The target is an HTH luxR-type domain-containing protein from Actinomycetes.

Target sequence: MRAARLGPPTGADAQIAVTIEESTATERTAVFARACGLGVRERELLHHLSTGADTRTVAARMFLSGNTVQDHLKSIFDKTGTRSRRALLSRVLGTA

Starting antibody Fv, numbered sequentially along each chain: VH: EVQLQQSGTVLARPGASVKMSCEASGYTFTDSSIHWLKKRPGQGLEWIGTILLSWNDPSYNQRFKGKAKLTAVTSTSTAYMELSSLTNEDSAVYYCTRKLIEERSPDAFDYWGQGTTLTVSS VL: DIQMTQTTSSLSASLGDRVTISCRASQDVKKSLTWYQQKPDGTVKLLIYYASKLYSGVPSRFSGSGSGTDYSLTISNLEQEDVANYFCQQNLYDPFTFGGGTKLEIK

Computed backbone of the complex, before any changes:
Amino acid sequence: MRAARLGPPTGADAQIAVTIEESTATERTAVFARACGLGVRERELLHHLSTGADTRTVAARMFLSGNTVQDHLKSIFDKTGTRSRRALLSRVLGTA
Amino acid sequence: EVQLQQSGTVLARPGASVKMSCEASGYTFTDSSIHWLKKRPGQGLEWIGTILLSWNDPSYNQRFKGKAKLTAVTSTSTAYMELSSLTNEDSAVYYCTRKLIEERSPDAFDYWGQGTTLTVSS
Amino acid sequence: DIQMTQTTSSLSASLGDRVTISCRASQDVKKSLTWYQQKPDGTVKLLIYYASKLYSGVPSRFSGSGSGTDYSLTISNLEQEDVANYFCQQNLYDPFTFGGGTKLEIK
Repeated sequence: MRAARLGPPTGADAQIAVTIEESTATERTAVFARACGLGVRERELLHHLSTGADTRTVAARMFLSGNTVQDHLKSIFDKTGTRSRRALLSRVLGTA
Repeated sequence: EVQLQQSGTVLARPGASVKMSCEASGYTFTDSSIHWLKKRPGQGLEWIGTILLSWNDPSYNQRFKGKAKLTAVTSTSTAYMELSSLTNEDSAVYYCTRKLIEERSPDAFDYWGQGTTLTVSS
Repeated sequence: DIQMTQTTSSLSASLGDRVTISCRASQDVKKSLTWYQQKPDGTVKLLIYYASKLYSGVPSRFSGSGSGTDYSLTISNLEQEDVANYFCQQNLYDPFTFGGGTKLEIK
């Protein structure tokens, strides 16, 4: 959710608006993870997914096998009530 | 050179609160999580919790919920742990340690603070 | 909680020996197993992560192995500087948990 601008956009105002939007998205993700009771490794996984990394890249970054990543994803899906990576990211990132 | 510098020894009375610090240097603080550990004589290390600094949001071992509060100030690269309602069971050495969350970093605690000794006595 | 067990609490060996320190998890930790060295001065160093990956700057005489619930740290060609406490840690599921340690002494 973005903060509303009160005046016309300028370079400095545009930078402030982008910074506010980025902070709000990060805060929303953290609140979502806390509300759903995600564990530490699940939060790390969600962090990497939210940067656009595919499952193979996530596994390499976290030093996990692909099967272990799938186990963590299954747990995340159970805790968040989502059924797919796309649904999960839609809930977290707020995209249509 | 990566360093985690912890605050000094604390002597406290039962029922008090203490806040100890862990100041990081030599790397980008927000690329990491800071973990807190408890070591009592004759016992293994216990994991208290962590704060993932990119989210600035803590996670706790269930045993320490309500006992420990983890915070961080990114502008000073410092993590904090507050322990409340102190008892003799809280007397221990407390460590902070980091885990980098960036690509190609070891999935482990690669740098540790020197430890902070807390003694709770009447 | 996943319990980590190191049944050998202390170990004596001679310079040049090969020693193996064991760590058992109460359930499969899928190689998310780390070994640390704590020197007598209290300094803690990372040795091995992901069961067998050697941390940068750690001598190659250290090696890790294992899978499932059973893991080992091997120190070849034992040196005086290896006098330390060695403990394992799982980091697959929180709460993260540690073995009780194995103190290594040189005779």

Every structure and every effect on binding described here is computed rather than measured.

The first mutant is heavy-chain S59T, in CDR-H2, where the serine hydrogen-bonds to target R43. The calculation strongly favors it. Threonine keeps the hydrogen bond and also rests against target V40 and R43, while heavy-chain I101 gains a backbone hydrogen bond to target H48. The added methyl group probably supplies nonpolar contact without sacrificing the hydroxyl. This mutant becomes the incumbent.

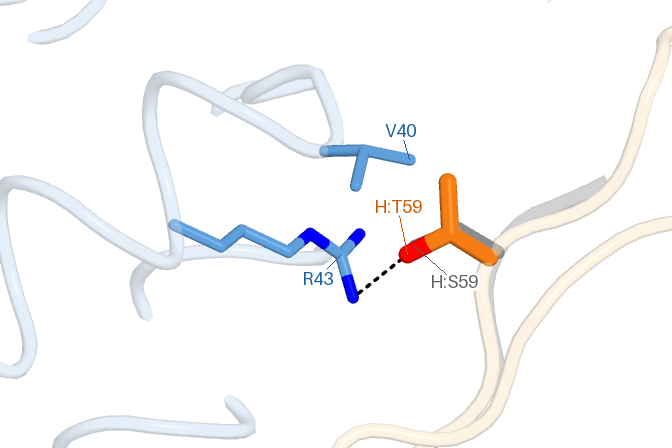
Heavy-chain S59T beside target V40 and R43, with the old side chain gray, the new one orange and target residues blue. Dashes in these pictures mark polar contacts in a single prediction; only those that persist from model to model count as bonds in the text.

Heavy-chain D57L replaces a CDR-H2 aspartate that lies against target A30 and forms salt bridges with target R34 and R43. Predicted binding is sharply reduced. The mutant cannot be placed on the target with confidence, so its contacts are unknown. Leucine is similar in size but uncharged, which suggests that the two arginines need an acidic partner. D57 stays.

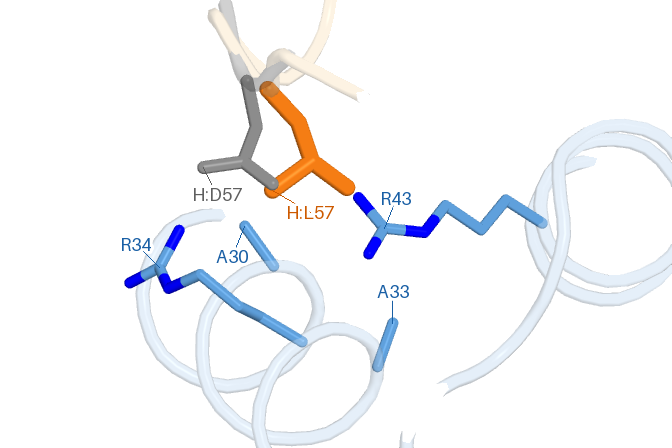
Heavy-chain D57L, laid onto the incumbent's pose, with target A30, A33, R34 and R43.

Heavy-chain L52V shortens a CDR-H2 leucine that only grazes target R43. The swap is predicted to be very damaging. Valine makes no consistent target contact, and nearby heavy-chain W55 loses its hold on target T29, A33 and L46. The leucine may matter mainly as a support that positions the tryptophan, and it is kept.

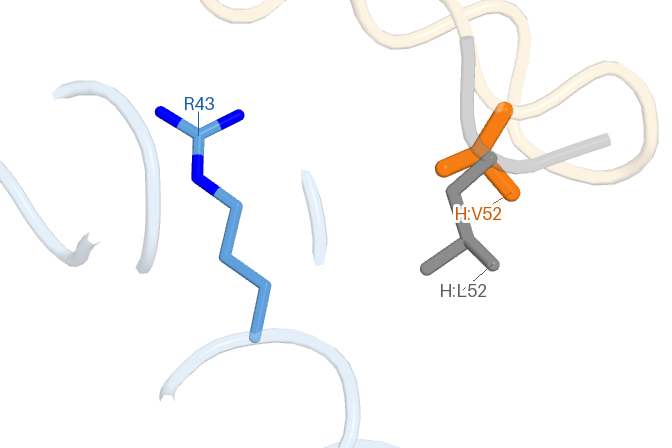
Heavy-chain L52V near target R43.

In CDR-H3, heavy-chain S105P changes a serine that brushes target F63. This mutant is predicted to bind better. Proline touches F63 just as lightly, so the contacts do not explain the gain, though its ring may stiffen the loop in a useful shape. The incumbent now carries heavy-chain S59T/S105P.

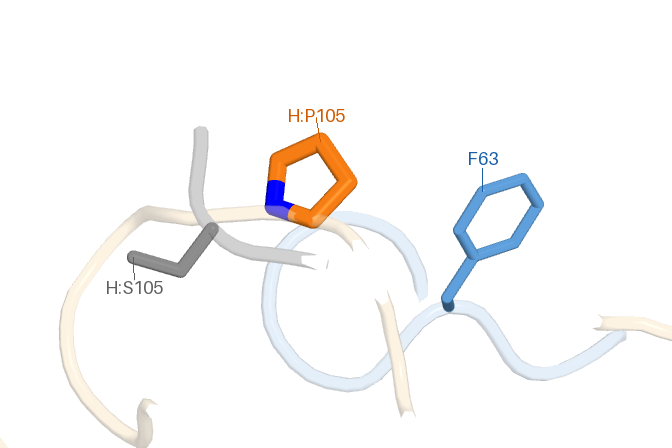
Heavy-chain S105P near target F63.

Heavy-chain E102R reverses the charge of a CDR-H3 glutamate that lies against target H47 and hydrogen-bonds to it. The calculation strongly disfavors the swap. Arginine gives up H47 and makes only glancing contact with target H48 and R61. The lost hydrogen bond is a likely cause, and a positive charge may sit poorly near R61. The incumbent stands.

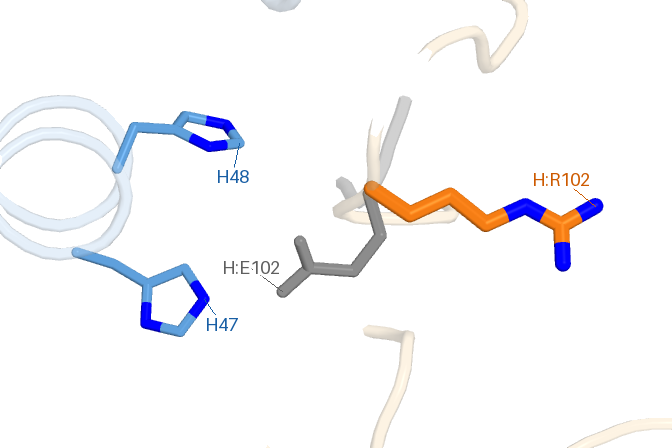
Heavy-chain E102R with target H47 and H48.

Heavy-chain L52W puts a large aromatic ring in place of the leucine at the edge of target R43. The mutant is predicted to bind much worse. The new tryptophan does reach target R43, E44 and H47, but heavy-chain W55 loses target L46 and heavy-chain I101 loses target E44. Since both a smaller and a larger residue disturb W55, leucine seems to be the size that lets its neighbors settle, and it remains.

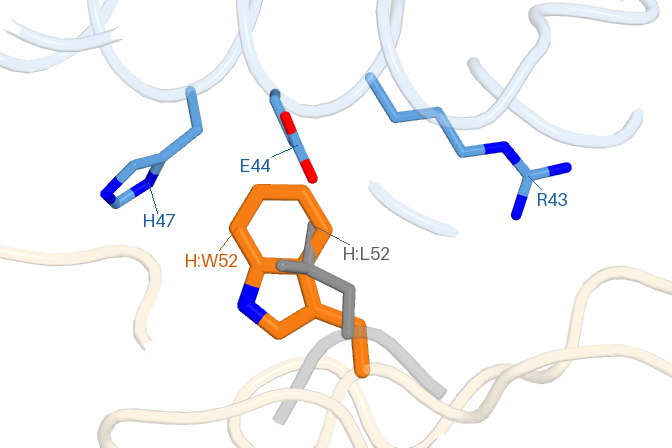
Heavy-chain L52W with target R43, E44 and H47.

Heavy-chain E102K substitutes lysine for the glutamate that hydrogen-bonds to target H47. Predicted binding is reduced. Lysine finds no lasting partner on the target. Both basic replacements forfeit H47, which points to the value of a hydrogen-bond acceptor here, although they do not separate the loss of that bond from the reversal of charge. E102 is retained.

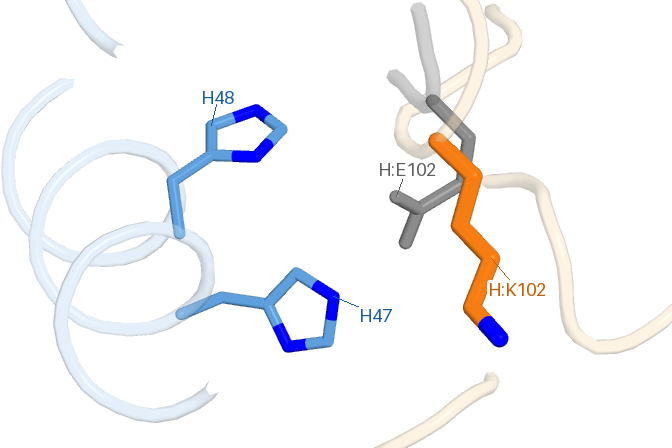
Heavy-chain E102K with target H47 and H48.

Heavy-chain T59E alters the threonine that rests on target V40 and R43 and hydrogen-bonds to the latter. It is heavily disfavored by the calculation. Glutamate still touches V40 and forms a salt bridge with R43, but no longer nestles against that arginine. Serine and threonine both fare better, so a compact hydroxyl side chain seems to suit the site, perhaps because heavy-chain D57 already offers R43 a negative charge. T59 stays.

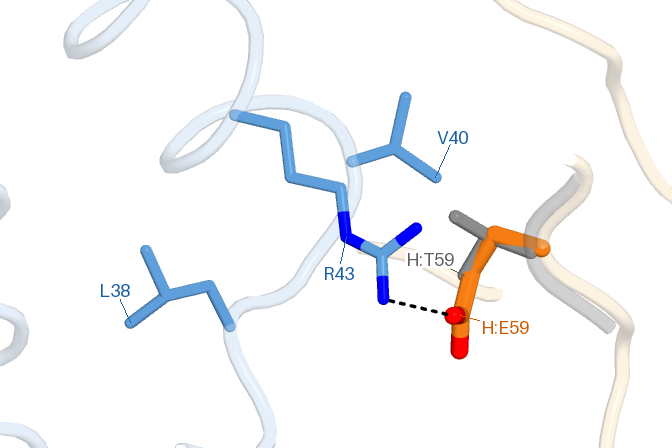
Heavy-chain T59E with target L38, V40 and R43.

Light-chain F96V trims a CDR-L3 phenylalanine that presses against target V40 and R41. The predicted damage is large. Valine keeps no stable contact with the target. It is still hydrophobic, but probably too short to cover V40 and the aliphatic stem of R41 as the ring does. The incumbent keeps F96.

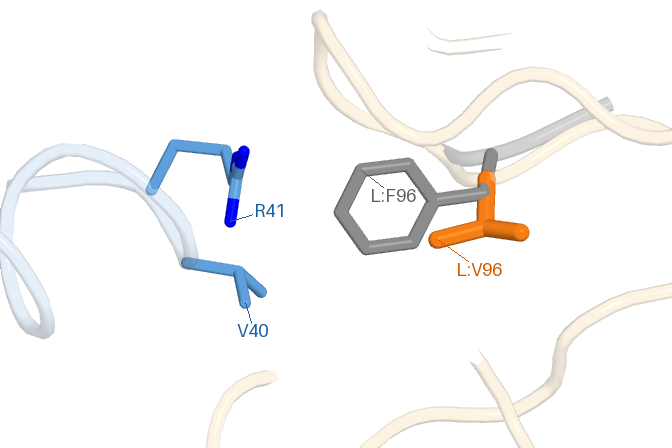
Light-chain F96V with target V40 and R41.

Light-chain L92A cuts back a CDR-L3 leucine that skims target R41, T68 and H72. The mutant is predicted to bind worse. Alanine makes a backbone hydrogen bond to H72, but the light contacts with R41 and T68 are gone. Leucine may fill this space usefully even without pressing on any one residue, and it is left in place.

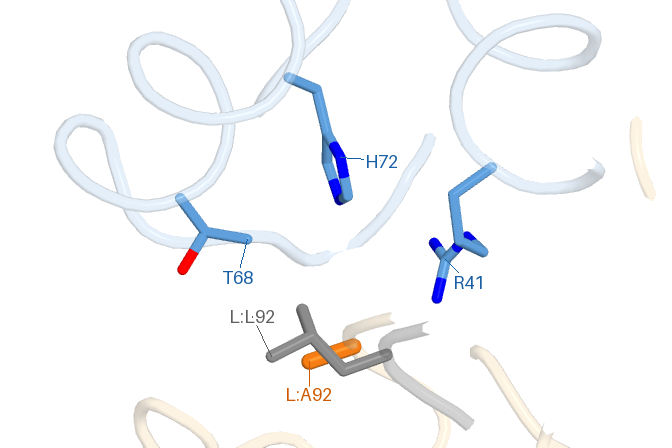
Light-chain L92A with target R41, T68 and H72.

Light-chain D94A removes a CDR-L3 carboxylate that sits against target G39 and V40 and hydrogen-bonds to the V40 backbone. Predicted binding falls steeply, and no reliable bound arrangement emerges. Target V40 starts a helix, where exposed backbone NH groups commonly welcome an aspartate. Alanine cannot provide such a cap, which may account for the result. D94 is kept.

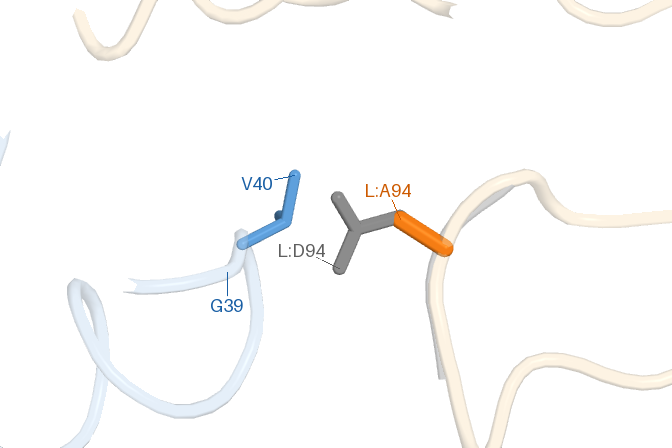
Light-chain D94A, laid onto the incumbent's pose, with target G39 and V40.

Heavy-chain S54N enlarges a CDR-H2 serine in faint contact with target T26 and H47. The calculation disfavors it. Asparagine gains a hydrogen bond to H47, while the adjacent heavy-chain W55 loses contact with T26. The new bond apparently does not make up for unsettling the tryptophan, and the incumbent is unchanged.

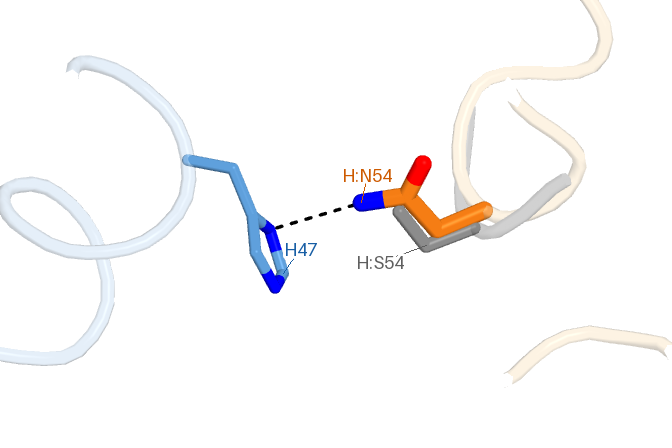
Heavy-chain S54N beside target H47.

Heavy-chain I101T makes a smaller, polar residue of the CDR-H3 isoleucine that leans on target E44. The swap is predicted to be highly damaging. Threonine loses E44 and merely brushes target H48. Although E44 is charged, its side chain has a nonpolar stretch that the longer isoleucine probably covers better. I101 remains.

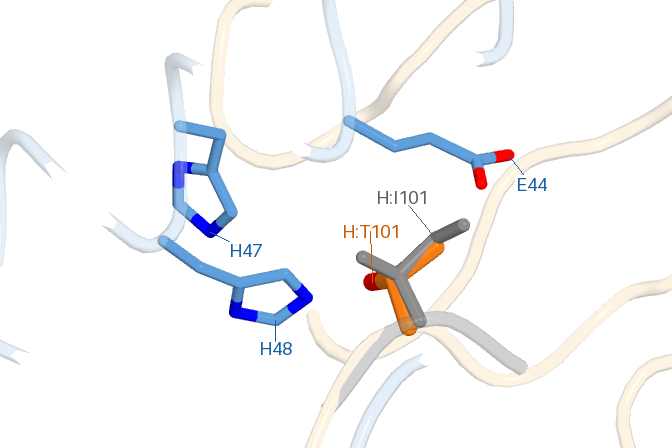
Heavy-chain I101T with target E44, H47 and H48.

Light-chain L92Y brings an aromatic ring to the position where leucine lightly meets target R41, T68 and H72. Predicted binding is reduced. Tyrosine lies firmly against T68 and H72, but light-chain Y93 loses target H72 and heavy-chain D107 loses target F63. The ring appears to win its contacts at the expense of others. With alanine also disfavored, a medium-sized side chain looks the best fit, and L92 stays.

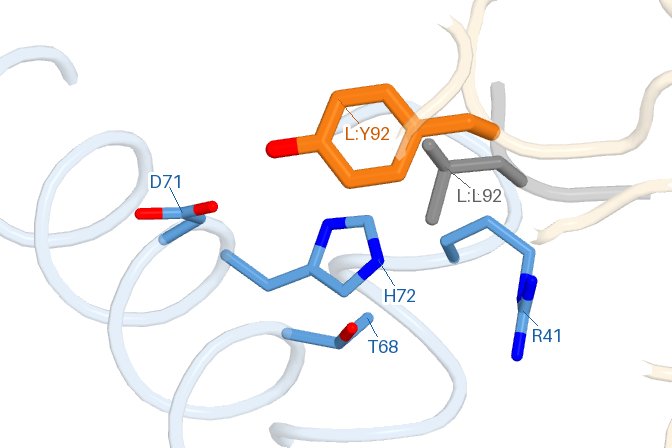
Light-chain L92Y with target R41, T68, D71 and H72.

Heavy-chain R104G removes the side chain of a CDR-H3 arginine in marginal contact with target R61. The swap is predicted to be advantageous. Glycine only skirts target A60 and R61, so new contacts hardly explain the gain. It may relieve repulsion between the two arginines, or let the loop turn more easily just before heavy-chain P105. This mutant becomes the incumbent.

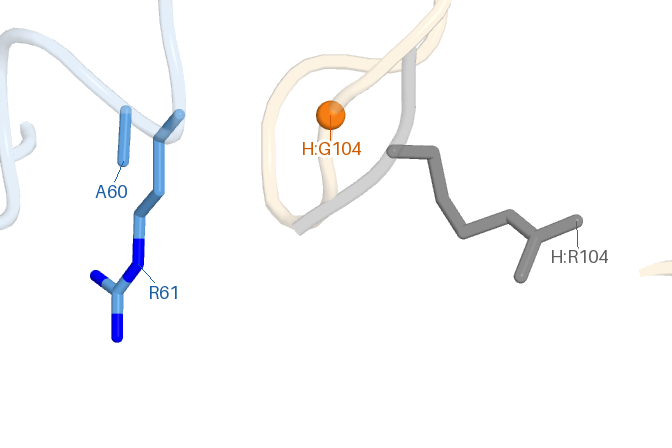
Heavy-chain R104G near target A60 and R61.

The best design overall is heavy-chain S59T/R104G/S105P with the light chain unaltered. It is predicted to bind much better than the starting antibody, and its interface is modelled with confidence.

Final sequences: VH: EVQLQQSGTVLARPGASVKMSCEASGYTFTDSSIHWLKKRPGQGLEWIGTILLSWNDPTYNQRFKGKAKLTAVTSTSTAYMELSSLTNEDSAVYYCTRKLIEEGPPDAFDYWGQGTTLTVSS VL: DIQMTQTTSSLSASLGDRVTISCRASQDVKKSLTWYQQKPDGTVKLLIYYASKLYSGVPSRFSGSGSGTDYSLTISNLEQEDVANYFCQQNLYDPFTFGGGTKLEIK

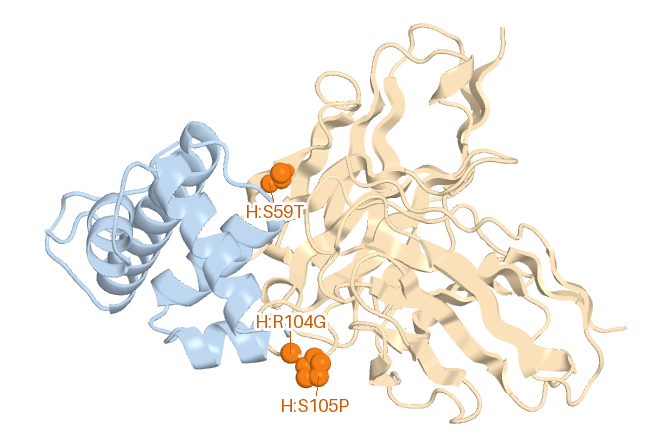
The whole final complex, with the target pale blue, the antibody pale orange and the side chains that differ from the start as orange spheres.

The predictions favor a binder that surrounds target V40, R41 and R43 with a mix of nonpolar and acidic groups. V40 is best served by an aromatic ring at light-chain 96, an aspartate at light-chain 94 to meet its backbone, and a threonine at heavy-chain 59 that also hydrogen-bonds to target R43. Target R34 and R43 call for the carboxylate of heavy-chain D57. Beside them, heavy-chain W55 spreads over target T26, T29, A30, A33, R43, L46 and H47, and appears to depend on leucine at heavy-chain 52 and a small serine at heavy-chain 54.

In CDR-H3, the calculation prefers heavy-chain I101 against target E44, heavy-chain E102 at target H47, and heavy-chain G104 and P105 where the loop passes target R61 and F63. A medium-sized leucine is preferred at light-chain 92. Other contacts persist in the final model but are untested by swaps, including salt bridges from heavy-chain K99 to target E44, heavy-chain D107 to target R41 and light-chain K30 to target D71, and the light-chain Y49, Y50 and K53 cluster around target F63.

The predictions argue against stripping the carboxylates from heavy-chain 57 or light-chain 94, placing basic residues at heavy-chain 102 or 104, and shrinking the nonpolar side chains that meet the target. They also caution against enlarging a residue for one more contact, since the extra hydrogen bond, salt bridge or ring contact repeatedly comes with the loss of an existing interaction.